Redesigning a minibinder for a Methanobacteriales RNA-binding protein

The target is an RNA-binding protein from Methanobacteriales: MIHNISYRLMVYGTEDEEKVIEALRNVIPGATPERESAEGYHGNPITVLRGRLDRRRSLREFMEKFTEVFRGRMDELEDRFDENGNLFLRLDKQKALEGVWEPVRHGDAIHLKIKVEAYPAKREVAVENIRKILE

The starting binder is: NFDFKELIKDDVKEAMLPFGEKDKKKGEKEALKEINKAAKKNPDDPVKLLFIAQKIIDKYEKKLEKLAQ

Predicted starting complex, target first:
């Protein structure tokens, strides 16, 4: 169904990093992100959490929840595919902490880049493959 | 040590995907131009640049949403 998922999210200095990782794990169970921090805002650090998911079992688990959440909602996703068959999805970070997958276009989010299995690797093929899954 | 250049390019592309081809190209160009200016002012702090880039991208995305409505 998909080849891999790259994910990224931010931890701002006012946030509890453990809760931000909990939000991430509600989307990608068992995620062990790499982290890098900066202190460019007068002792108010920003941490980037990022990673890549390419293990078959983990991708299957993600796709089971993704399908459950987005079944019948393909119209919310159709304009998030690039020319190479990547589906870009931002999920609200605070809703994710509550276990709710809410797609957003702005603000503080979990950023997902999902490489959809498509042969050839073109937008129209990836869109159709996801549409069939979500029917 | 992360290379955030690819993340920033992906973030710009993603934000502009919903818009028509002309608006998408304009938004990508303008966002990247402003982000490149910020990168010159912050050459040694890639995490800070990613944060600044996110704010710039959100600004242009919102502008395009208003024009597309």
């Amino acid at each position: 169904m998909i080849h891999n998922i790259s994910y990224r999210l931010m931890v701002y200095g006012t946030e509890d990093e453990e809760k931000v990782i909990e939000a991430l794990r509600n989307v990608i169970p068992g995620a062990t992100p790499e982290r890098e921090s900066a202190e460019g805002y007068h002792g108010n650090p920003i941490t980037v959490l990022r990673g890549r998911l390419d293990r078959r079992r983990s991708l299957r688990e993600f796709m089971e929840k993704f399908t459950e959440v987005f079944r019948g909602r393909m119209d919310e996703l159709e304009d998030r595919f690039d020319e190479n068959g990547n589906l870009f999805l931002r999920l609200d970070k605070q809703k994710a902490l509550e276990g709710v997958w809410e797609p957003v276009r702005h603000g503080d989010a979990i950023h997902l880049k999902i490489k959809v299995e498509a042969y050839p690797a073109k937008r129209e093929v990836a869109v159709e493959n996801i549409r069939k899954i979500l029917e | 040590n992360f290379d955030f250049k690819e993340l920033i390019k992906d973030d710009v592309k993603e934000a502009m995907l919903p818009f028509g081809e002309k608006d998408k190209k304009k938004g990508e160009k303008e966002a990247l131009k402003e982000i490149n200016k910020a990168a010159k002012k912050n050459p040694d702090d890639p995490v800070k640049l990613l944060f600044i880039a996110q704010k710039i991208i959100d600004k242009y995305e919102k502008k395009l949403e208003k024009l597309a409505q």

All structures and binding outcomes here are computed predictions, and none has been checked by experiment.

The first design, E14Q+L17Y+K62L, is predicted to weaken binding severely. In the starting binder, Glu14 on helix 1 forms a salt bridge with target Arg90, Leu17 rests against target Arg80, Phe81, Asp82 and Phe88, and Lys62 has no stable partner. The variant cannot be placed reliably. The helix 1 replacements are the likelier culprits, since one removes a charge and the other adds bulk.

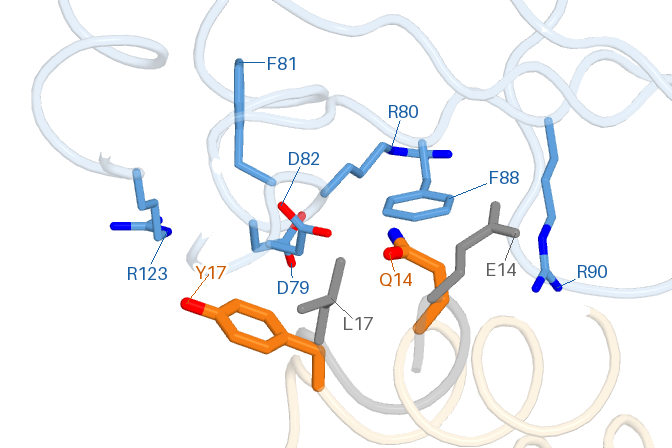
L17Y and E14Q near target Asp82, Phe88 and Arg90, with old side chains gray, new ones orange and target residues blue. Throughout, dashed lines are the polar contacts of just the one model drawn; a bond that most other predictions lack is treated as absent in the text.

With F4Y, predicted binding is unchanged. Binder Phe4 lies against target Glu36 and Val48, whereas tyrosine hydrogen-bonds to Glu36 and leaves Val48, apparently an even trade. The starting binder remains the current lead.

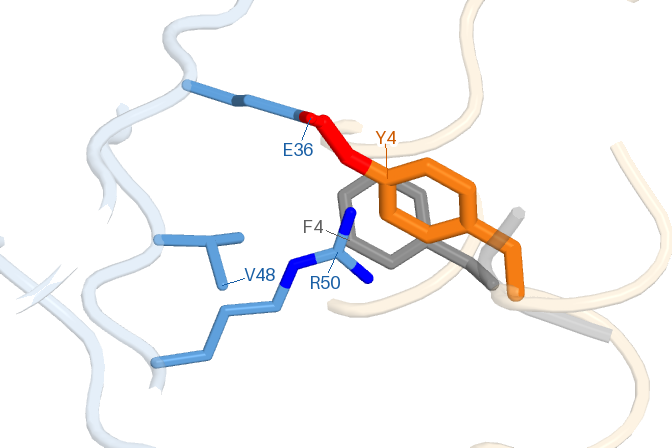
F4Y with target Glu36, Val48 and Arg50.

D10E+K13E+E14R is strongly disfavored by the calculation. Binder Glu10 preserves the salt bridge to target Lys113, but Glu13 loses lysine's bridge to target Asp82, and Arg14 puts a positive charge beside target Arg90. The charge reversals probably account for the damage.

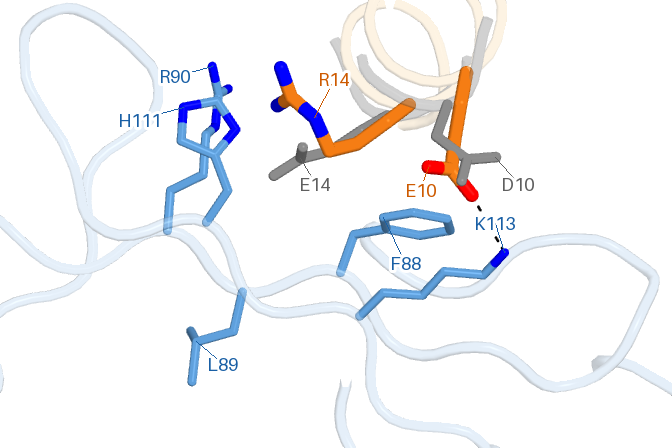
E14R and D10E with target Phe88, Arg90 and Lys113.

N1L has no appreciable predicted effect. Either side chain at the binder's N-terminus only grazes target Glu36, so there is little to gain or lose.

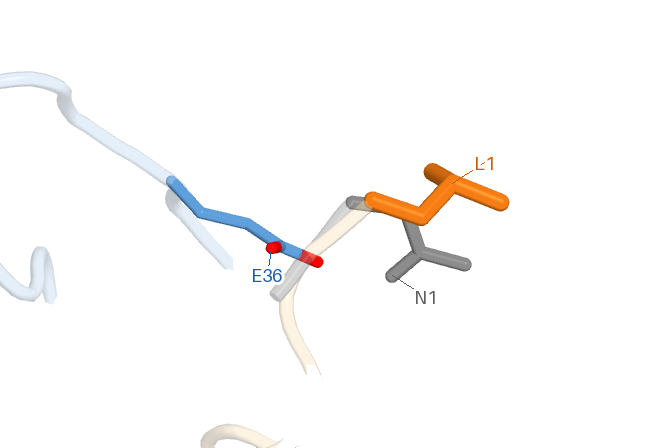
N1L beside target Glu36.

Q54W is expected to reduce affinity. Gln54, on binder helix 3, only brushes target Arg8 and Tyr12. Tryptophan reaches target Met10, but binder Val47 loses touch with target Val48, suggesting that the large ring disturbs how the helix sits.

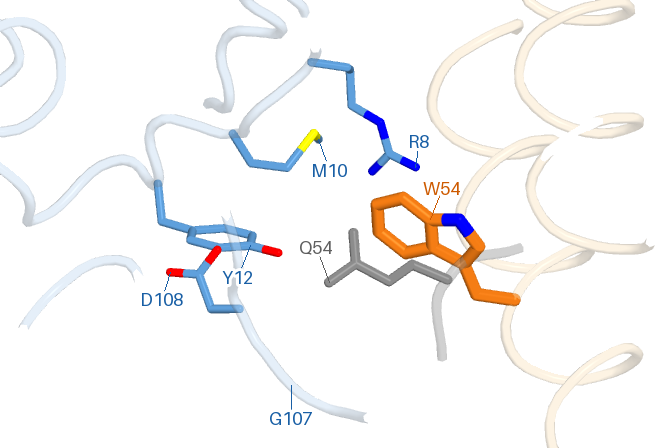
Q54W with target Arg8, Met10 and Tyr12.

For L17F+E65D, the predicted effect is strongly negative. Binder Phe17 keeps leucine's neighbors and adds target Asp79, while the shorter Asp65 loses the hydrogen bond to target His106. Binder Lys24 also comes near the similarly charged target Arg123. Either replacement could be responsible.

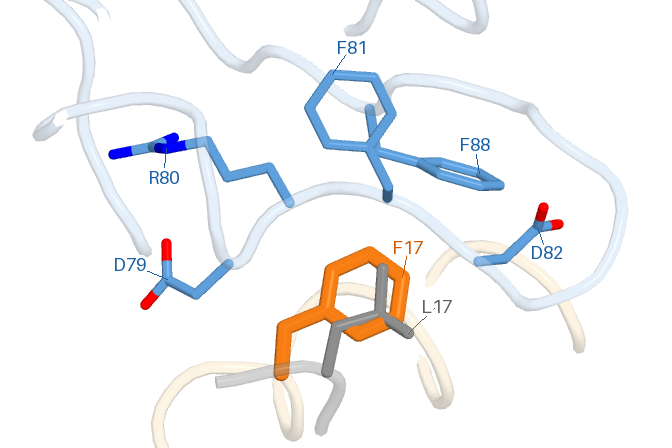
L17F with target Asp79, Arg80, Phe81, Asp82 and Phe88.

F2L+F4Y leaves predicted binding about where it was. Binder Phe2 covers target Glu34, Arg35, Glu36, Val48 and Arg50, and leucine retains only Glu36 and Arg50. Binder Tyr4 again hydrogen-bonds to Glu36. A smaller hydrophobe thus seems tolerable at position 2, at least in this pairing, but neither replacement is kept.

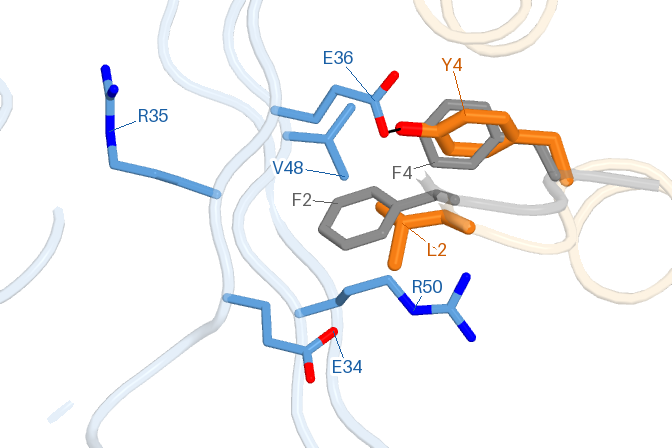
F2L and F4Y with target Glu34, Glu36, Val48 and Arg50.

V47I is predicted to strengthen binding. On binder helix 3, valine contacts target Ala38, Ile46 and Val48, and isoleucine shifts to Ser37, Ala38 and Val48. Binder Phe51 gains target Met10, although binder Phe4 and Glu61 ease away from target Glu36 and His106, respectively. The extra carbon plausibly seats the helix better on the target's strands. This design becomes the current lead.

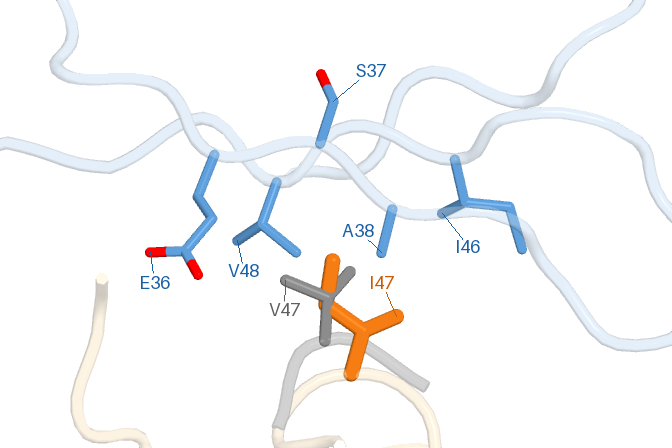
V47I with target Ser37, Ala38, Ile46 and Val48.

On that background, F4M+D10E+E14L sharply reduces predicted binding. No trustworthy pose emerges, so the new contacts are unknown. Binder Phe4 had touched target Val48 and Asp10 had paired with target Lys113, but the main suspect is Leu14, which cannot form the salt bridge to target Arg90.

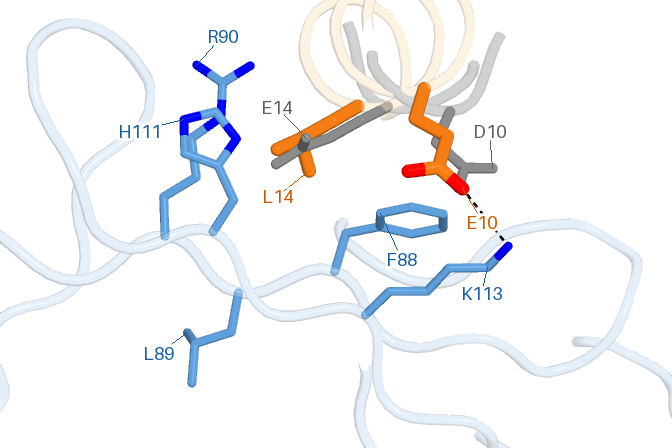
E14L and D10E with target Phe88, Arg90 and Lys113.

L7K+L50V+I52S is expected to reduce affinity greatly. In the current lead, Leu7 lies against target Arg8, Leu50 against target Met10, and Ile52 just reaches target Tyr41. The variant has no dependable placement. Lysine may repel Arg8 and the smaller side chains may loosen packing, but these effects cannot be separated.

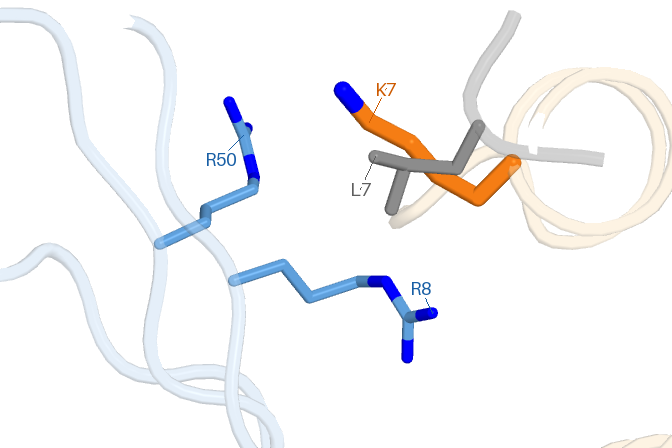
L7K with target Arg8 and Arg50.

The predicted effect of F51H is negative. Binder Phe51 nestles among target Met10, Tyr12, Tyr41 and Ile46. Histidine keeps only Tyr12, and its new hydrogen bond there apparently does not repay the lost hydrophobic contact in this background.

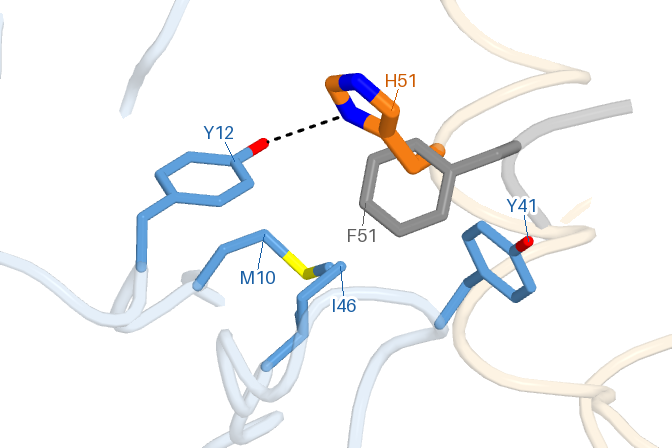
F51H with target Met10, Tyr12, Tyr41 and Ile46.

K48L+F51H is also predicted to weaken binding. Binder Leu48 leans on target Tyr41 as lysine did, and His51 hydrogen-bonds to target Tyr12 and touches Ile46 but misses Met10 and Tyr41. The backbone hydrogen bond between binder Phe2 and target Glu36 disappears too. Leucine evidently does not rescue the histidine.

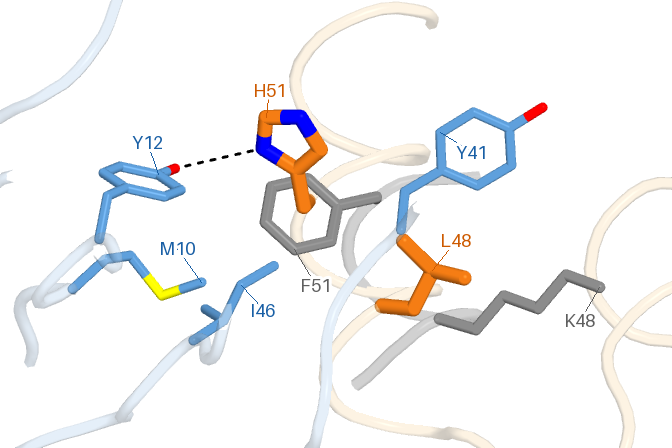
F51H and K48L with target Met10, Tyr12, Tyr41 and Ile46.

F2E+P46A+E61D is heavily disfavored by the calculation. Binder Glu2 gives up all of phenylalanine's contacts, perhaps repelled by target Glu34 and Glu36. Binder Pro46 had little contact to lose, and a new hydrogen bond from Asp61 to target His106 does not save the design.

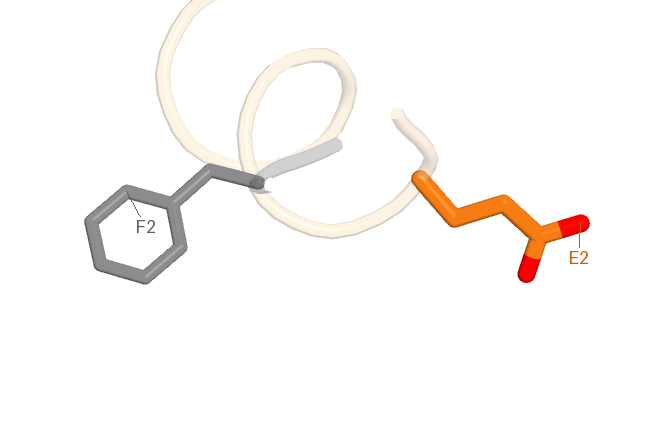
F2E, with the old binder laid onto the new pose and no target residue near enough to draw.

With D45N+F51H+E61A, predicted binding is improved. Binder Asp45 had no stable partner, whereas Asn45 hydrogen-bonds to the backbone of target Glu39. Binder His51 bonds to target Tyr12 while keeping Tyr41, and Ala61, like the glutamate, only skims target His106, which binder Asp58 now contacts. Since F51H alone is unfavorable, the gain probably depends on one or both of its companions. All three replacements pass into the current lead.

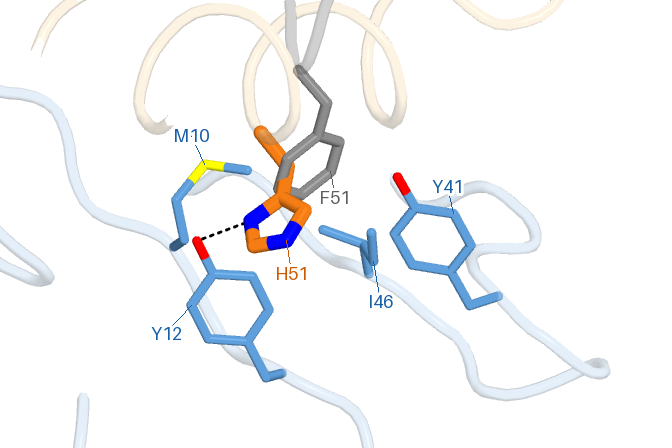
F51H among target Met10, Tyr12, Tyr41 and Ile46.

L50E is expected to reduce affinity. Binder Leu50 lies against target Arg8 and Met10, and glutamate exchanges that packing for salt bridges to target Arg8 and Arg50, while binder Phe4 loses its contacts. The ion pairs may not cover the cost of stripping water from a carboxylate here.

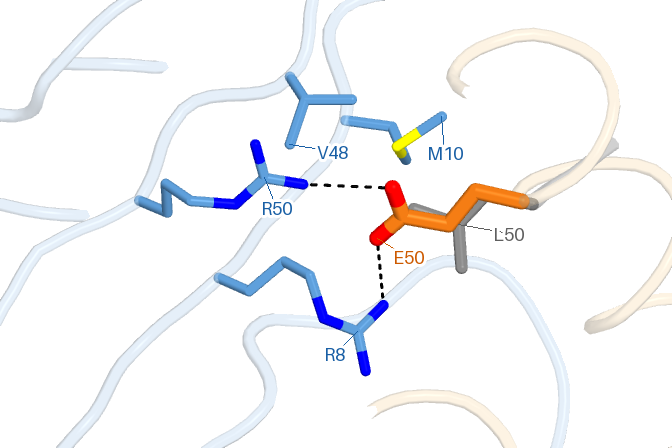
L50E with target Arg8, Met10, Val48 and Arg50.

E14D+I52E is favored by the calculation. Binder Asp14 retains target Phe88 and the salt bridge to Arg90, and Glu52 turns a glancing contact with target Tyr41 into a hydrogen bond. Binder Asp11 and Lys13 also gain target His111 and Glu83, respectively, so the shorter acid may let helix 1 settle better. Neither replacement is tested alone, and both join the current lead.

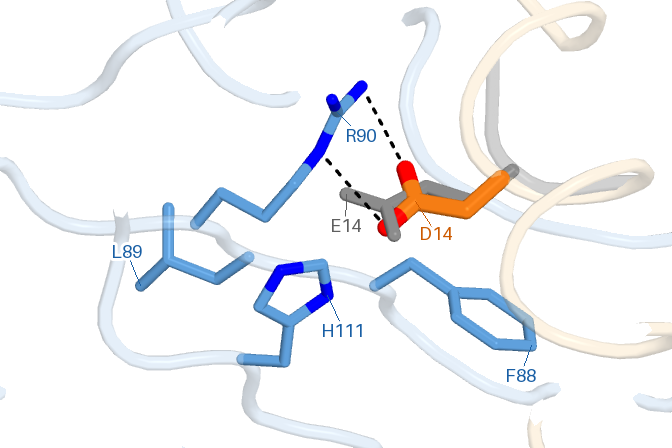
E14D with target Phe88, Arg90 and His111.

K62R makes essentially no difference to predicted binding. Both long, basic side chains rest on target His106, and the binder keeps its lysine.

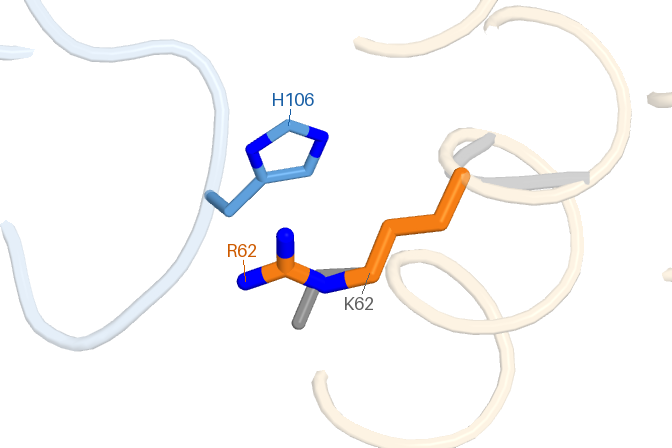
K62R beside target His106.

The best design overall is E14D+D45N+V47I+F51H+I52E+E61A, which has a confidently modelled interface and is predicted to bind far better than the start: NFDFKELIKDDVKDAMLPFGEKDKKKGEKEALKEINKAAKKNPDNPIKLLHEAQKIIDKYAKKLEKLAQ

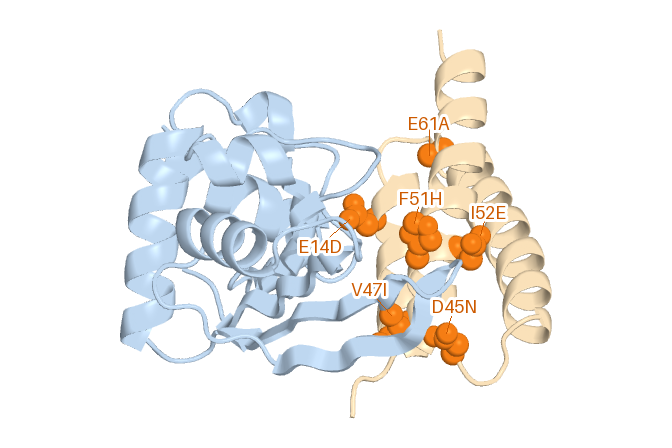
The final complex, with the target pale blue, the binder pale orange and side chains that differ from the start as orange spheres.

Against this target, the predictions favor a helix 1 with matching charges: acids at binder positions 10, 11 and 14 facing target Lys113, Arg8 and Arg90, and lysine at 13 facing target Asp82 and Glu83. Every design lacking the acid at 14 fares much worse, though each carries other replacements. The same caveat applies to keeping leucine at 7 and 17 and a hydrophobe at 2.

In and around helix 3, the calculation favors isoleucine at 47 and leucine at 50 against the target's strands, supported by hydrogen bonds from binder Asn45, His51, Glu52 and Glu65 to the target's Glu39 backbone, Tyr12, Tyr41 and His106, respectively. Histidine at 51 is favored only alongside D45N+E61A; in the other backgrounds tried, phenylalanine does better. Binder positions 1, 4 and 62 tolerate some change. The predictions argue against placing like charges opposite each other, putting tryptophan at 54, or trading hydrophobic packing at 50 for salt bridges.